The target was the chaperone modulator CbpM from Burkholderiales.

Target sequence: MSQPPTDRPVGILVEEQIELSIDELGRACRCSGDWIVTLVREGVLEPADLHGGEWRFGGSALKRARRATRLLRDLELDVTGLALALDLLDRIDTLQQRLAELEHRGLPPPS

Starting antibody Fv, with heavy (H:) and light (L:) chains each numbered sequentially: VH: EVQLVESGGGLVQPGGSLRLSCAASGFRLRNHVIHWVRQAPGKGLEWVAYIGVFMYSTYYADSVKGRFTISADTSKNTAYLQMNSLRAEDTAVYYCARENIDKDDYYTWIDYWGQGTLVTVSS VL: DIQMTQSPSSLSASVGDRVTITCRASQSLFYDFAWYQQKPGKAPKLLIYSNEYLASGVPSRFSGSRSGTDFTLTISSLQPEDFATYYCQQDNLFSPFTFGQGTKVEIK

Predicted structure:
């Protein structure tokens, strides 16, 4: 009697402290480093510049890059459509967090 | 139903070459990541290479880098492993395997394995 | 690179016994673990993914858990069909899929 994987890696501190290079992020997404550079250039990804000007990426960038790669593959979007889709997914995540907070405090969801 | 069928294994001399095929059915290869994993007789599992078919992104284990080439032909829904400069230590059953990822893109695993094809490198 | 140490390398147990297999990563992990079962002459089969979730068709006597760098597969009541070799695996972002060396489970 298994449950589906959680969508929150918060129980694994290491995942929140991930610091990946371009090449490491590309391998984690099964894509090229050139694709990662494209995502940064188009504003889809925001690196943390922690090591002498070399881009480094945390767990949120990993999640976003994997989503971007999957959406491009499955929906065959252009970059503009991809950016829009990711922005909409971010807003959905934000609204779901707000809903969970309201339900935790016993308040009705906003209409 | 999802199936992976390997073929192309056999006996080959050291220094020789062999090309393995992994015919996929029940899903589009284009949408997935395919791995090759090998198992020497009586030994454990060793990852060999992957191909992310959509982006044509490849990566290899150090033990095979420069000698093996993974590829895919989406029109035939088939992945390939070209093995050159074969050595005795390459003797193994070679499995192709499909990667899965959860909907939130944090966890990956292998959900389907082929039956394997035996490669024997011997004089 | 991350090394995966699986213990024990083999064990013998009776039907009905509780069996525990442990896999330890040499350093902090980025991702969760999977477990595979392989019977002689057969391909590996997914048993548990994402530390604790059972693959389709896997009996509930199998369970998985994680504690830090230790990952545990438990068979609560060993059955004759559980005679197999078990492998742990984790997704290594720097190097794809690292497998433990395997644990052979033999029934007395």
């Amino acid at each position: 009697m298994s449950q589906p994987p959680t969508d929150r890696p918060v129980g694994i501190l290491v995942e929140e402290q991930i610091e990946l290079s371009i090449d490491e992020l590309g391998r984690a997404c099964r894509c090229s480093g050139d694709w990662i550079v494209t995502l940064v250039r188009e504003g889809v990804l925001e690196p943390a510049d922690l090591h002498g000007g070399e881009w480094r990426f945390g767990g949120s960038a990993l999640k976003r890059a994997r989503r971007a790669t999957r959406l491009l593959r499955d929906l065959e979007l252009d970059v503009t459509g991809l950016a829009l889709a990711l922005d909409l997914l971010d807003r959905i995540d934000t609204l779901q967090q707000r809903l969970a907070e309201l339900e935790h405090r016993g308040l009705p969801p906003p209409s | 139903e999802v199936q992976l069928v390997e073929s192309g294994g056999g006996l080959v001399q050291p220094g020789g070459s062999l090309r393995l095929s992994c015919a996929a059915s029940g899903f589009r290869l284009r949408n997935h990541v395919i791995h090759w994993v090998r198992q020497a007789p009586g030994k454990g599992l060793e990852w060999v290479a992957y191909i992310g078919v959509f982006m044509y992104s490849t990566y290899y284990a150090d033990s095979v880098k420069g000698r093996f080439t993974i590829s895919a032909d989406t029109s035939k829904n088939t992945a390939y492993l070209q093995m050159n400069s074969l050595r005795a230590e390459d003797t193994a059953v070679y499995y192709c395997a499909r990667e899965n990822i959860d909907k939130d893109d944090y966890y990956t695993w292998i959900d389907y394995w082929g039956q394997g094809t035996l490669v024997t490198v011997s004089s | 690179d991350i090394q995966m140490t699986q213990s024990p390398s083999s064990l013998s147990a009776s039907v009905g016994d509780r069996v525990t297999i442990t896999c330890r990563a040499s350093q902090s992990l980025f991702y969760d673990f999977a477990w595979y079962q392989q019977k002689p002459g057969k391909a590996p089969k997914l048993l548990i993914y994402s530390n604790e979730y059972l693959a389709s068709g896997v009996p509930s006597r199998f369970s998985g858990s994680r504690s830090g760098t230790d990952f545990t597969l438990t068979i609560s009541s060993l059955q004759p069909e559980d005679f197999a070799t078990y492998y742990c695996q984790q997704d290594n972002l720097f190097s794809p899929f690292t497998f433990g060396q395997g644990t052979k489970v033999e029934i007395k």

None of these antibodies was made or assayed, so every structure and outcome is a prediction.

## Round 1: H:N31R and H:Y56D

The predicted interface with H:N31R and H:Y56D was about as good as that of the baseline, the starting design. In CDR-H1, H:Arg31 kept the hydrogen bond that H:Asn31 had made to the target's Arg73, a backbone bond needing no particular side chain. H:56 made no lasting contact as either residue. H:Arg30 and H:Ser57 lost hydrogen bonds to the target's backbone, and the pair was dropped.

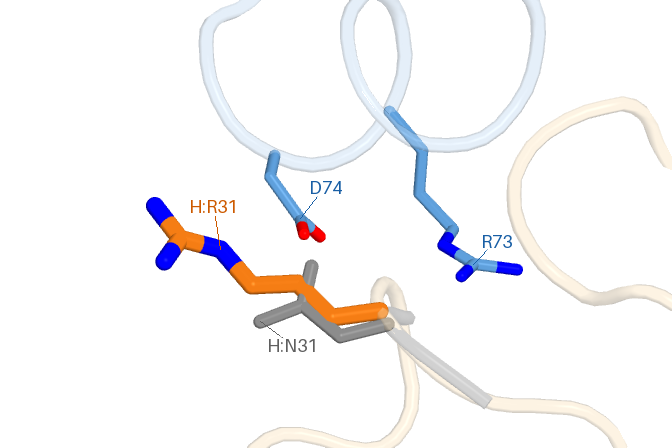
H:N31R near Arg73 and Asp74, with the old side chain gray, the new one orange and target residues blue. The close-ups each come from a single predicted structure, whose polar contacts are dashed; only those that persist from model to model count as bonds in the text.

## Round 2: H:D102E and L:L54S

What H:D102E and L:L54S did to predicted binding was leave it essentially unchanged. The longer H:Glu102 in CDR-H3 just reached the target's Arg70 without forming a salt bridge, while L:54 stayed out of contact. The pose shifted, and H:Ile101 and H:Asp105 stopped packing against the target's Arg66. Neither mutation was kept.

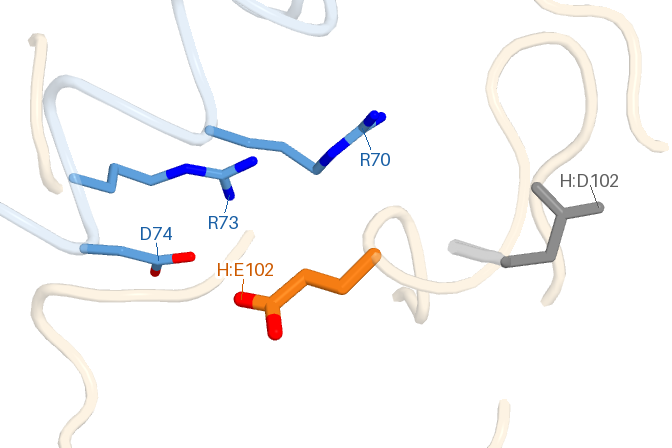
H:D102E near the target's Arg70, Arg73 and Asp74, with the old binder overlaid on the new pose.

## Round 3: H:Y50R and H:G52D

It seemed from the model that the H:Y50R, H:G52D variant bound less strongly than the baseline. In CDR-H2, H:Tyr50 had hydrogen-bonded to the backbone of the target's Arg27 and lain against its Arg30. H:Arg50 did both, but put a positive charge beside Arg30. H:Asp52 added packing on that arginine and a salt bridge to Arg73, while CDR-H1 lost two hydrogen bonds. Repulsion may have outweighed the gains, and both mutations were discarded.

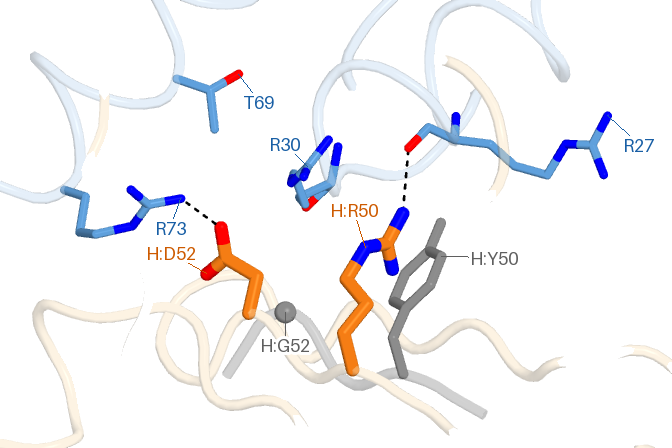
H:Y50R and H:G52D with the target's Arg27, Arg30, Thr69 and Arg73.

## Round 4: H:D104H and L:L54Y

Predicted affinity with H:D104H and L:L54Y was unaltered. H:Asp104 had only grazed the target's Lys63 and Arg67, so there was probably little to lose when histidine let go of them. L:Tyr54 in CDR-L2 reached Gln3 near the target's N-terminus, while H:Asp105 lost its packing on Arg66. The baseline stood.

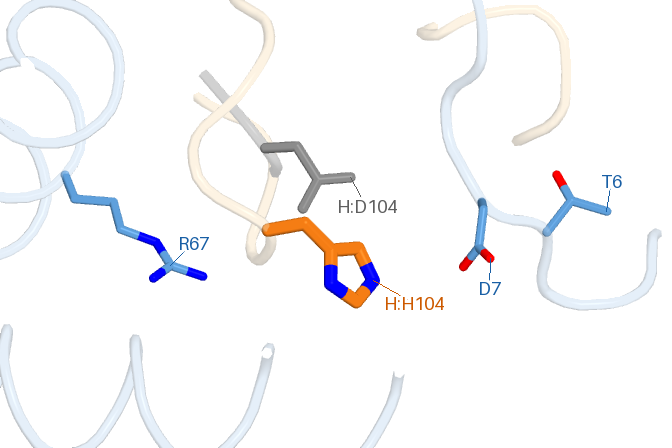
H:D104H with the target's Thr6, Asp7 and Arg67.

## Round 5: H:Y50R and L:Y49L

The modelled interface with H:Y50R and L:Y49L was worse than the baseline's. H:Arg50 again kept the tyrosine's contacts while crowding the target's Arg30 with like charge. Framework position L:49 had no stable contact before or after. The pose shifted, giving L:Asp32 a salt bridge to the target's Arg66, but the pair was rejected. Two setbacks sharing H:Y50R suggested repulsion, although it was never tried alone.

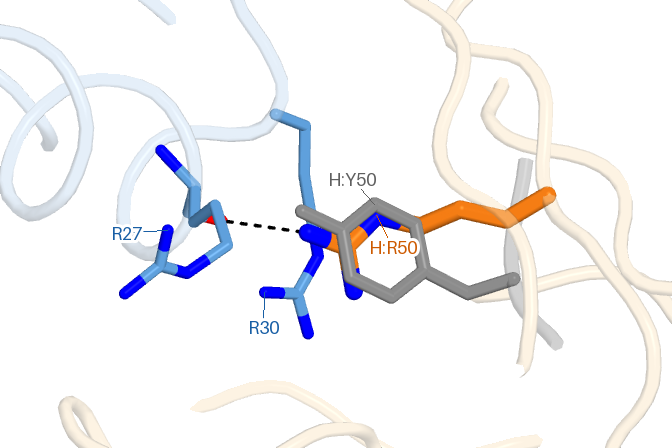
H:Y50R with the target's Arg27 and Arg30.

## Round 6: H:T108V and L:Y53E

H:T108V and L:Y53E left predicted binding where it was. Valine is about the size of threonine, and at H:108 in CDR-H3 both merely brushed the target's Arg30 and Arg66. L:Glu53 gave up the tyrosine's packing on the target's Pro4 for a faint touch on Gln3, suggesting that this N-terminal contact mattered little. Neither was retained.

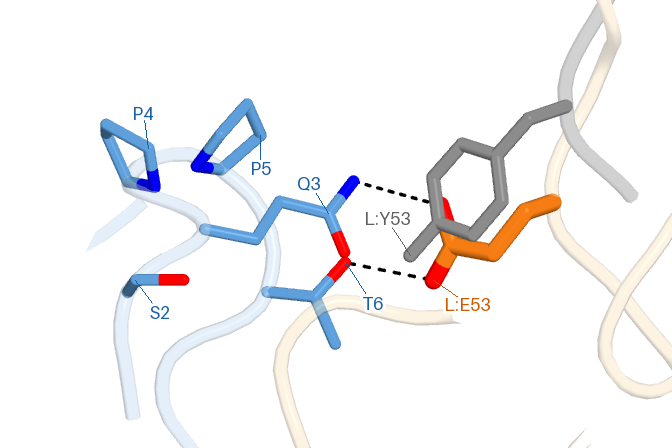
L:Y53E beside the target's Ser2 through Thr6.

## Round 7: L:F30P and L:L93I

The L:F30P, L:L93I variant was expected to bind about as strongly as the baseline. In CDR-L1, proline kept the phenylalanine's contact with the target's Val14 and exchanged Ile18 for Gln17. In CDR-L3, L:Ile93 kept the target's Leu20, left Ala28 and picked up Ile18 and Leu62. This greasy patch apparently accepted different nonpolar shapes. The pose shifted, L:Asp91 lost its salt bridge to the target's Arg30, and the baseline remained.

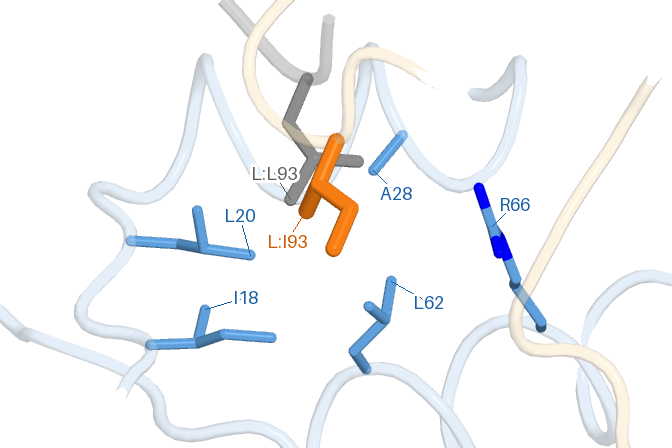
L:L93I with the target's Ile18, Leu20, Ala28, Leu62 and Arg66.

## Round 8: H:M55L and L:Y53K

Predicted affinity for H:M55L with L:Y53K stayed in the same class. H:Leu55 in CDR-H2 preserved the methionine's packing against the target's Cys31 and Trp35 and added Thr69, as might suit a similarly sized nonpolar residue. L:Lys53 lost the target's Pro4, another sign that this contact was dispensable. The pair was set aside.

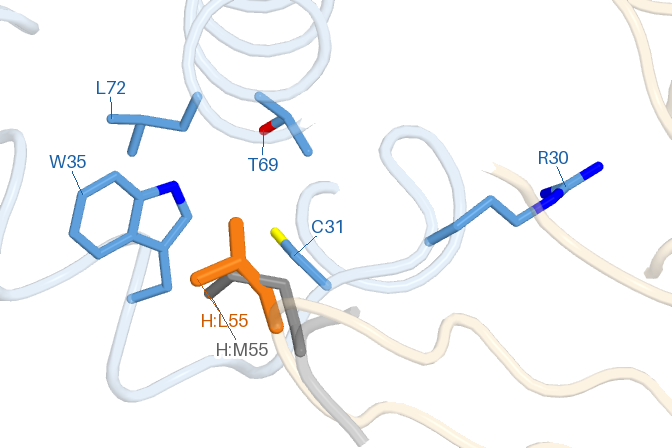
H:M55L with the target's Arg30, Cys31, Trp35, Thr69 and Leu72.

## Round 9: H:F54L and L:Y53W

With H:F54L and L:Y53W, the computed interface fell below the baseline's, and both were dropped. The contacts did not explain this: H:Leu54 still lay against the target's helical Leu72 and Arg73, and L:Trp53 against its Pro4. Leucine may have covered the arginine less well than a flat phenyl ring did. The earlier tolerance of L:53 pointed toward H:54, but a cost from the bulky tryptophan could not be excluded.

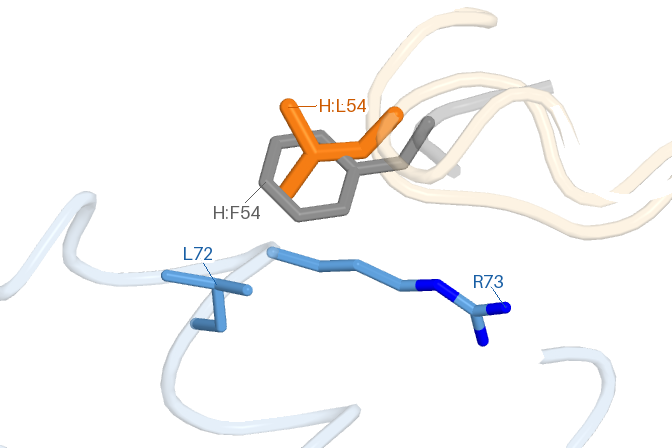
H:F54L with the target's Leu72 and Arg73.

## Round 10: L:F30Y and L:L54V

The effect of L:F30Y and L:L54V on modelled binding was to leave it much as it was. With its added hydroxyl, L:Tyr30 held the target's Ile18 but no longer Val14. L:Val54, like the leucine, made no lasting contact. L:Asp91 lost its salt bridge to the target's Arg66, and neither mutation went forward.

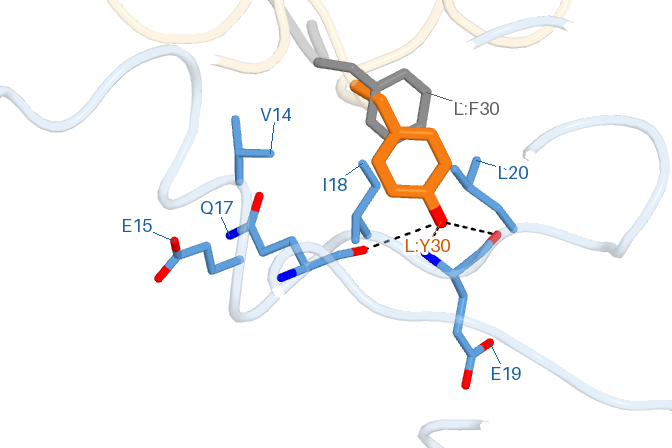
L:F30Y with the target's Val14, Glu15 and Gln17 through Leu20.

## Round 11: L:F30L and L:L54V

The L:F30L, L:L54V variant appeared in the model to bind about as well as the baseline, which stayed in place. The smaller L:Leu30 lost the target's Val14 and only skimmed Ile18, while L:Val54 again sat apart. With proline, tyrosine and leucine all tolerated, L:30 did not seem to need a ring of any particular shape in this pose.

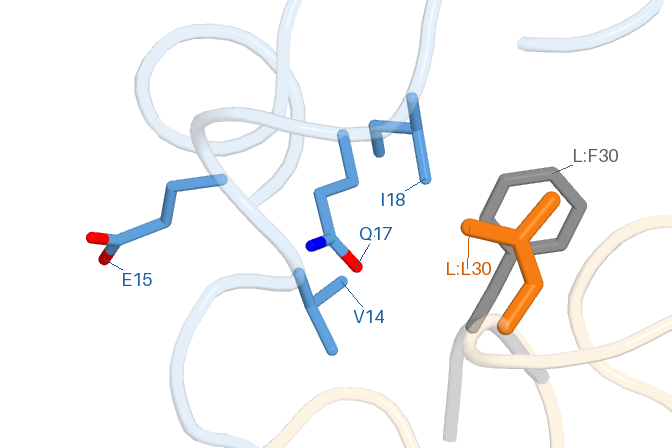
L:F30L with the target's Val14, Glu15, Gln17 and Ile18.

## Round 12: H:T108Y and L:D91E

Predicted affinity with H:T108Y and L:D91E was improved. Where threonine had hardly reached the target's Arg30 and Arg66, H:Tyr108 packed against both and hydrogen-bonded to the backbone of Ala28. An aromatic ring suits arginine's flat, charged end, and offers reach that valine had lacked. L:Glu91 in CDR-L3 kept the aspartate's salt bridges to both arginines with a longer arm.

The pose shifted, bringing H:Met55 onto the target's Leu72 and H:Glu99 against its Arg30, while H:Arg30 lost its hydrogen bond to Arg73. The two mutations could not be credited separately, and together they became the new baseline.

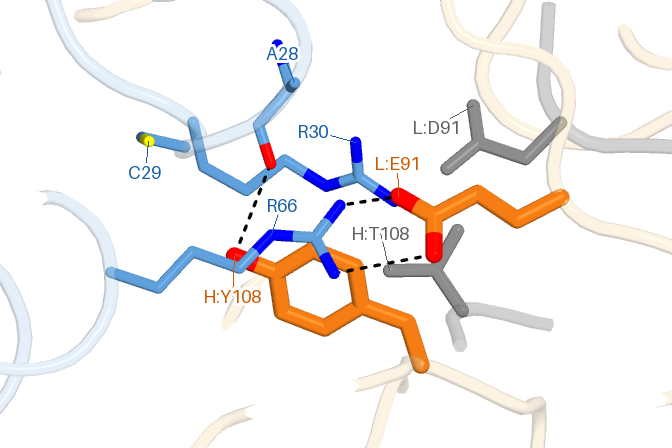
H:T108Y and L:D91E with the target's Ala28, Cys29, Arg30 and Arg66.

## Round 13: H:Y108E and L:F30K

The predicted interface with H:Y108E and L:F30K was poorer than the new baseline's. H:Glu108 formed salt bridges to the target's Arg30 and Arg66, but gave up the ring's packing and its hydrogen bond. L:Phe30, by now resting on the target's Leu62, became a lysine that scarcely touched Leu13. The pose shifted and H:Asp105 lost the target's Arg67. Charges apparently made poor substitutes for packing at one or both positions, and the pair was rejected.

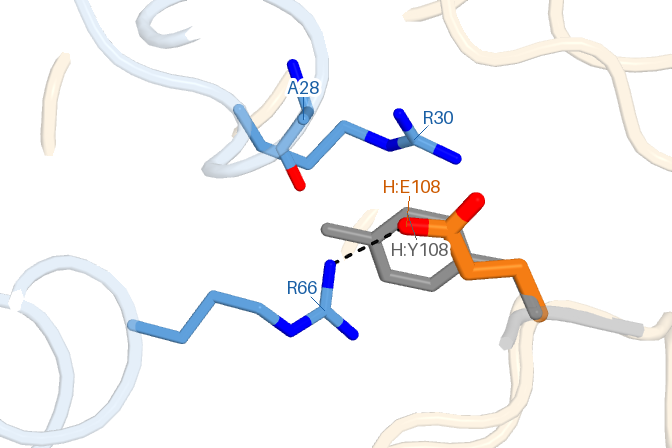
H:Y108E with the target's Ala28, Arg30 and Arg66, the old binder overlaid on the new pose.

## Round 14: H:Y59E and H:I101D

What H:Y59E and H:I101D did to expected binding was leave it roughly level. H:Asp101 in CDR-H3 traded the isoleucine's packing on the target's Arg66 for salt bridges to Arg70 and Arg73 on the same helix. H:Glu59 lost most of the tyrosine's contact with the target's Arg27. As the pose shifted, gains and losses may have cancelled, and neither mutation was kept.

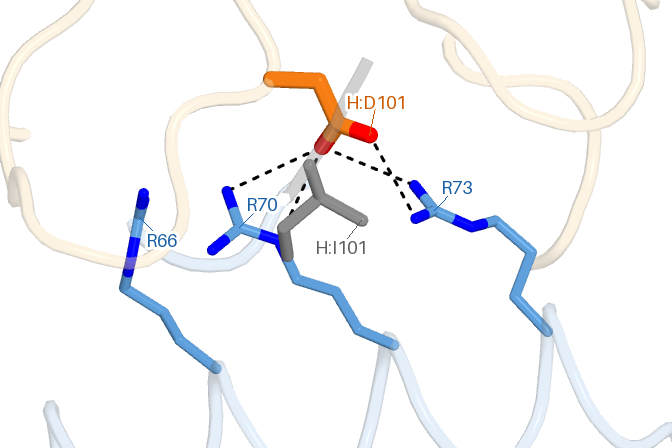
H:I101D with the target's Arg66, Arg70 and Arg73.

## Round 15: H:G52N and H:Y106L

The H:G52N, H:Y106L variant was predicted to bind more strongly than the baseline. H:Gly52 had made no stable contact, whereas H:Asn52 packed against the target's Arg30 and hydrogen-bonded to its backbone, which a loop can leave accessible to a small amide. Aspartate had also packed here, but without that bond and in the company of H:Y50R.

In CDR-H3, H:Leu106 kept the tyrosine's packing on the target's Lys63 and its backbone hydrogen bond to Arg66, and added a nonpolar contact with Leu13. The pose shifted, moving H:Phe54 from the target's Leu72 to Thr69. Either mutation could have driven the gain, and both entered the baseline.

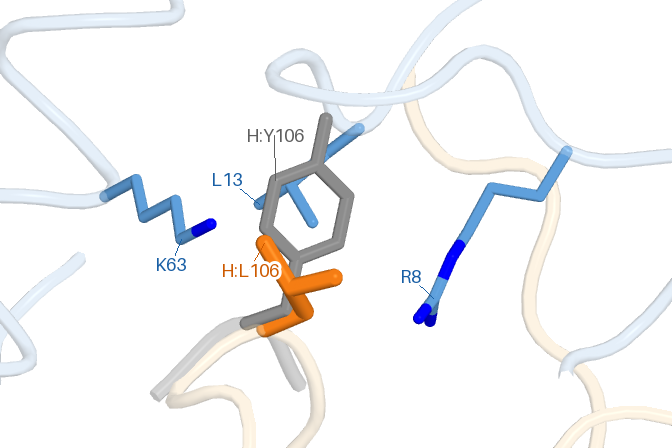
H:Y106L with the target's Arg8, Leu13 and Lys63, the old binder overlaid on the new pose.

## Round 16: H:M55L and H:N100D

Computed affinity with H:M55L and H:N100D was unchanged. H:Met55 had spanned the target's Cys31, Trp35 and Leu72, but the branched leucine held only Trp35. H:Asp100 made a salt bridge to the target's Arg73 where asparagine had no regular partner, and H:Phe54 regained Leu72. These changes may have offset one another, and the baseline stood.

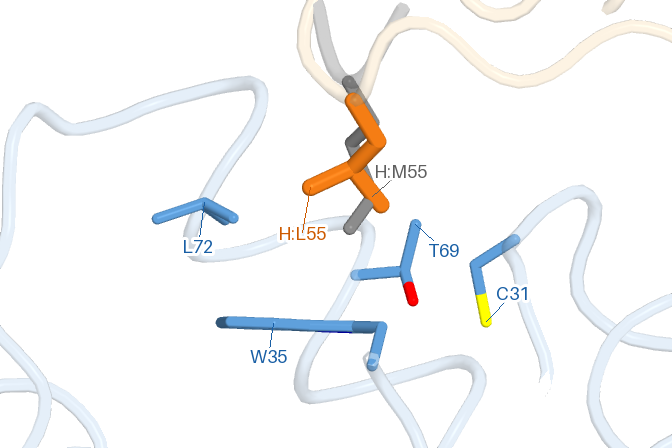
H:M55L with the target's Cys31, Trp35, Thr69 and Leu72.

## Round 17: H:H32Y and H:M55L

The modelled interface with H:H32Y and H:M55L was about equal to the baseline's. H:Tyr32 in CDR-H1 just grazed the target's Arg73, which histidine had not held. H:Leu55 again kept only the target's Trp35, this time without a new salt bridge, so methionine's extra contacts were probably worth little. Neither mutation was adopted.

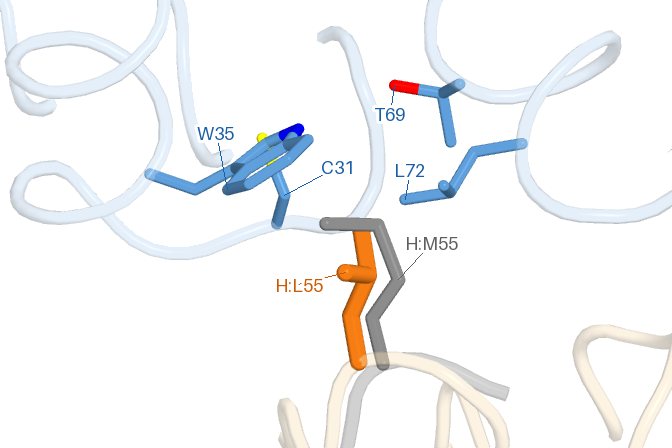
H:M55L alongside the target's Cys31, Trp35, Thr69 and Leu72.

## The resulting design

The best design came from round 15 and carried H:G52N, H:Y106L, H:T108Y and L:D91E. It was predicted to bind better than the start, with moderate confidence in its interface.

Final sequence: VH: EVQLVESGGGLVQPGGSLRLSCAASGFRLRNHVIHWVRQAPGKGLEWVAYINVFMYSTYYADSVKGRFTISADTSKNTAYLQMNSLRAEDTAVYYCARENIDKDDLYYWIDYWGQGTLVTVSS VL: DIQMTQSPSSLSASVGDRVTITCRASQSLFYDFAWYQQKPGKAPKLLIYSNEYLASGVPSRFSGSRSGTDFTLTISSLQPEDFATYYCQQENLFSPFTFGQGTKVEIK

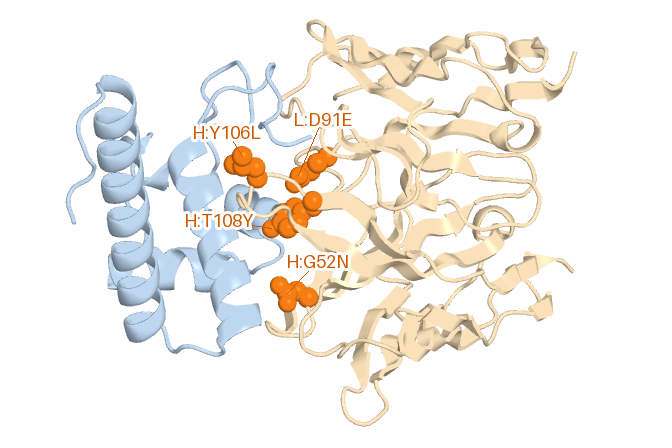
The whole final complex, with the target pale blue, the binder pale orange and the changed side chains as orange spheres.

The predictions favored a binder that enclosed the target's Arg30 and Arg66 with both charge and packing. Acids at H:99 and L:91 supplied salt bridges, while H:Tyr108 lay against both arginines and H:Tyr50 and H:Asn52 against Arg30. Along the target's helix, H:Asp105 paired with Arg67 and Arg70, and an aromatic at H:54 seemed preferable against Arg73.

Around that center, the models favored nonpolar side chains: H:55 against the target's Trp35, H:106 against Leu13 and Lys63, L:30 against Val14 and Leu62, and L:93 against Leu20. Exact shape often mattered little there.

The predictions argued against a positive charge at H:50, and against trading the rings at H:108 and L:30 together for charged residues. Variants that added salt bridges to Arg70 or Arg73, or altered the peripheral L:53 and L:54, brought no predicted gain. Both improvements came with a neutral side chain that packed against the target's Arg30 and hydrogen-bonded to nearby backbone while the existing acids stayed in place.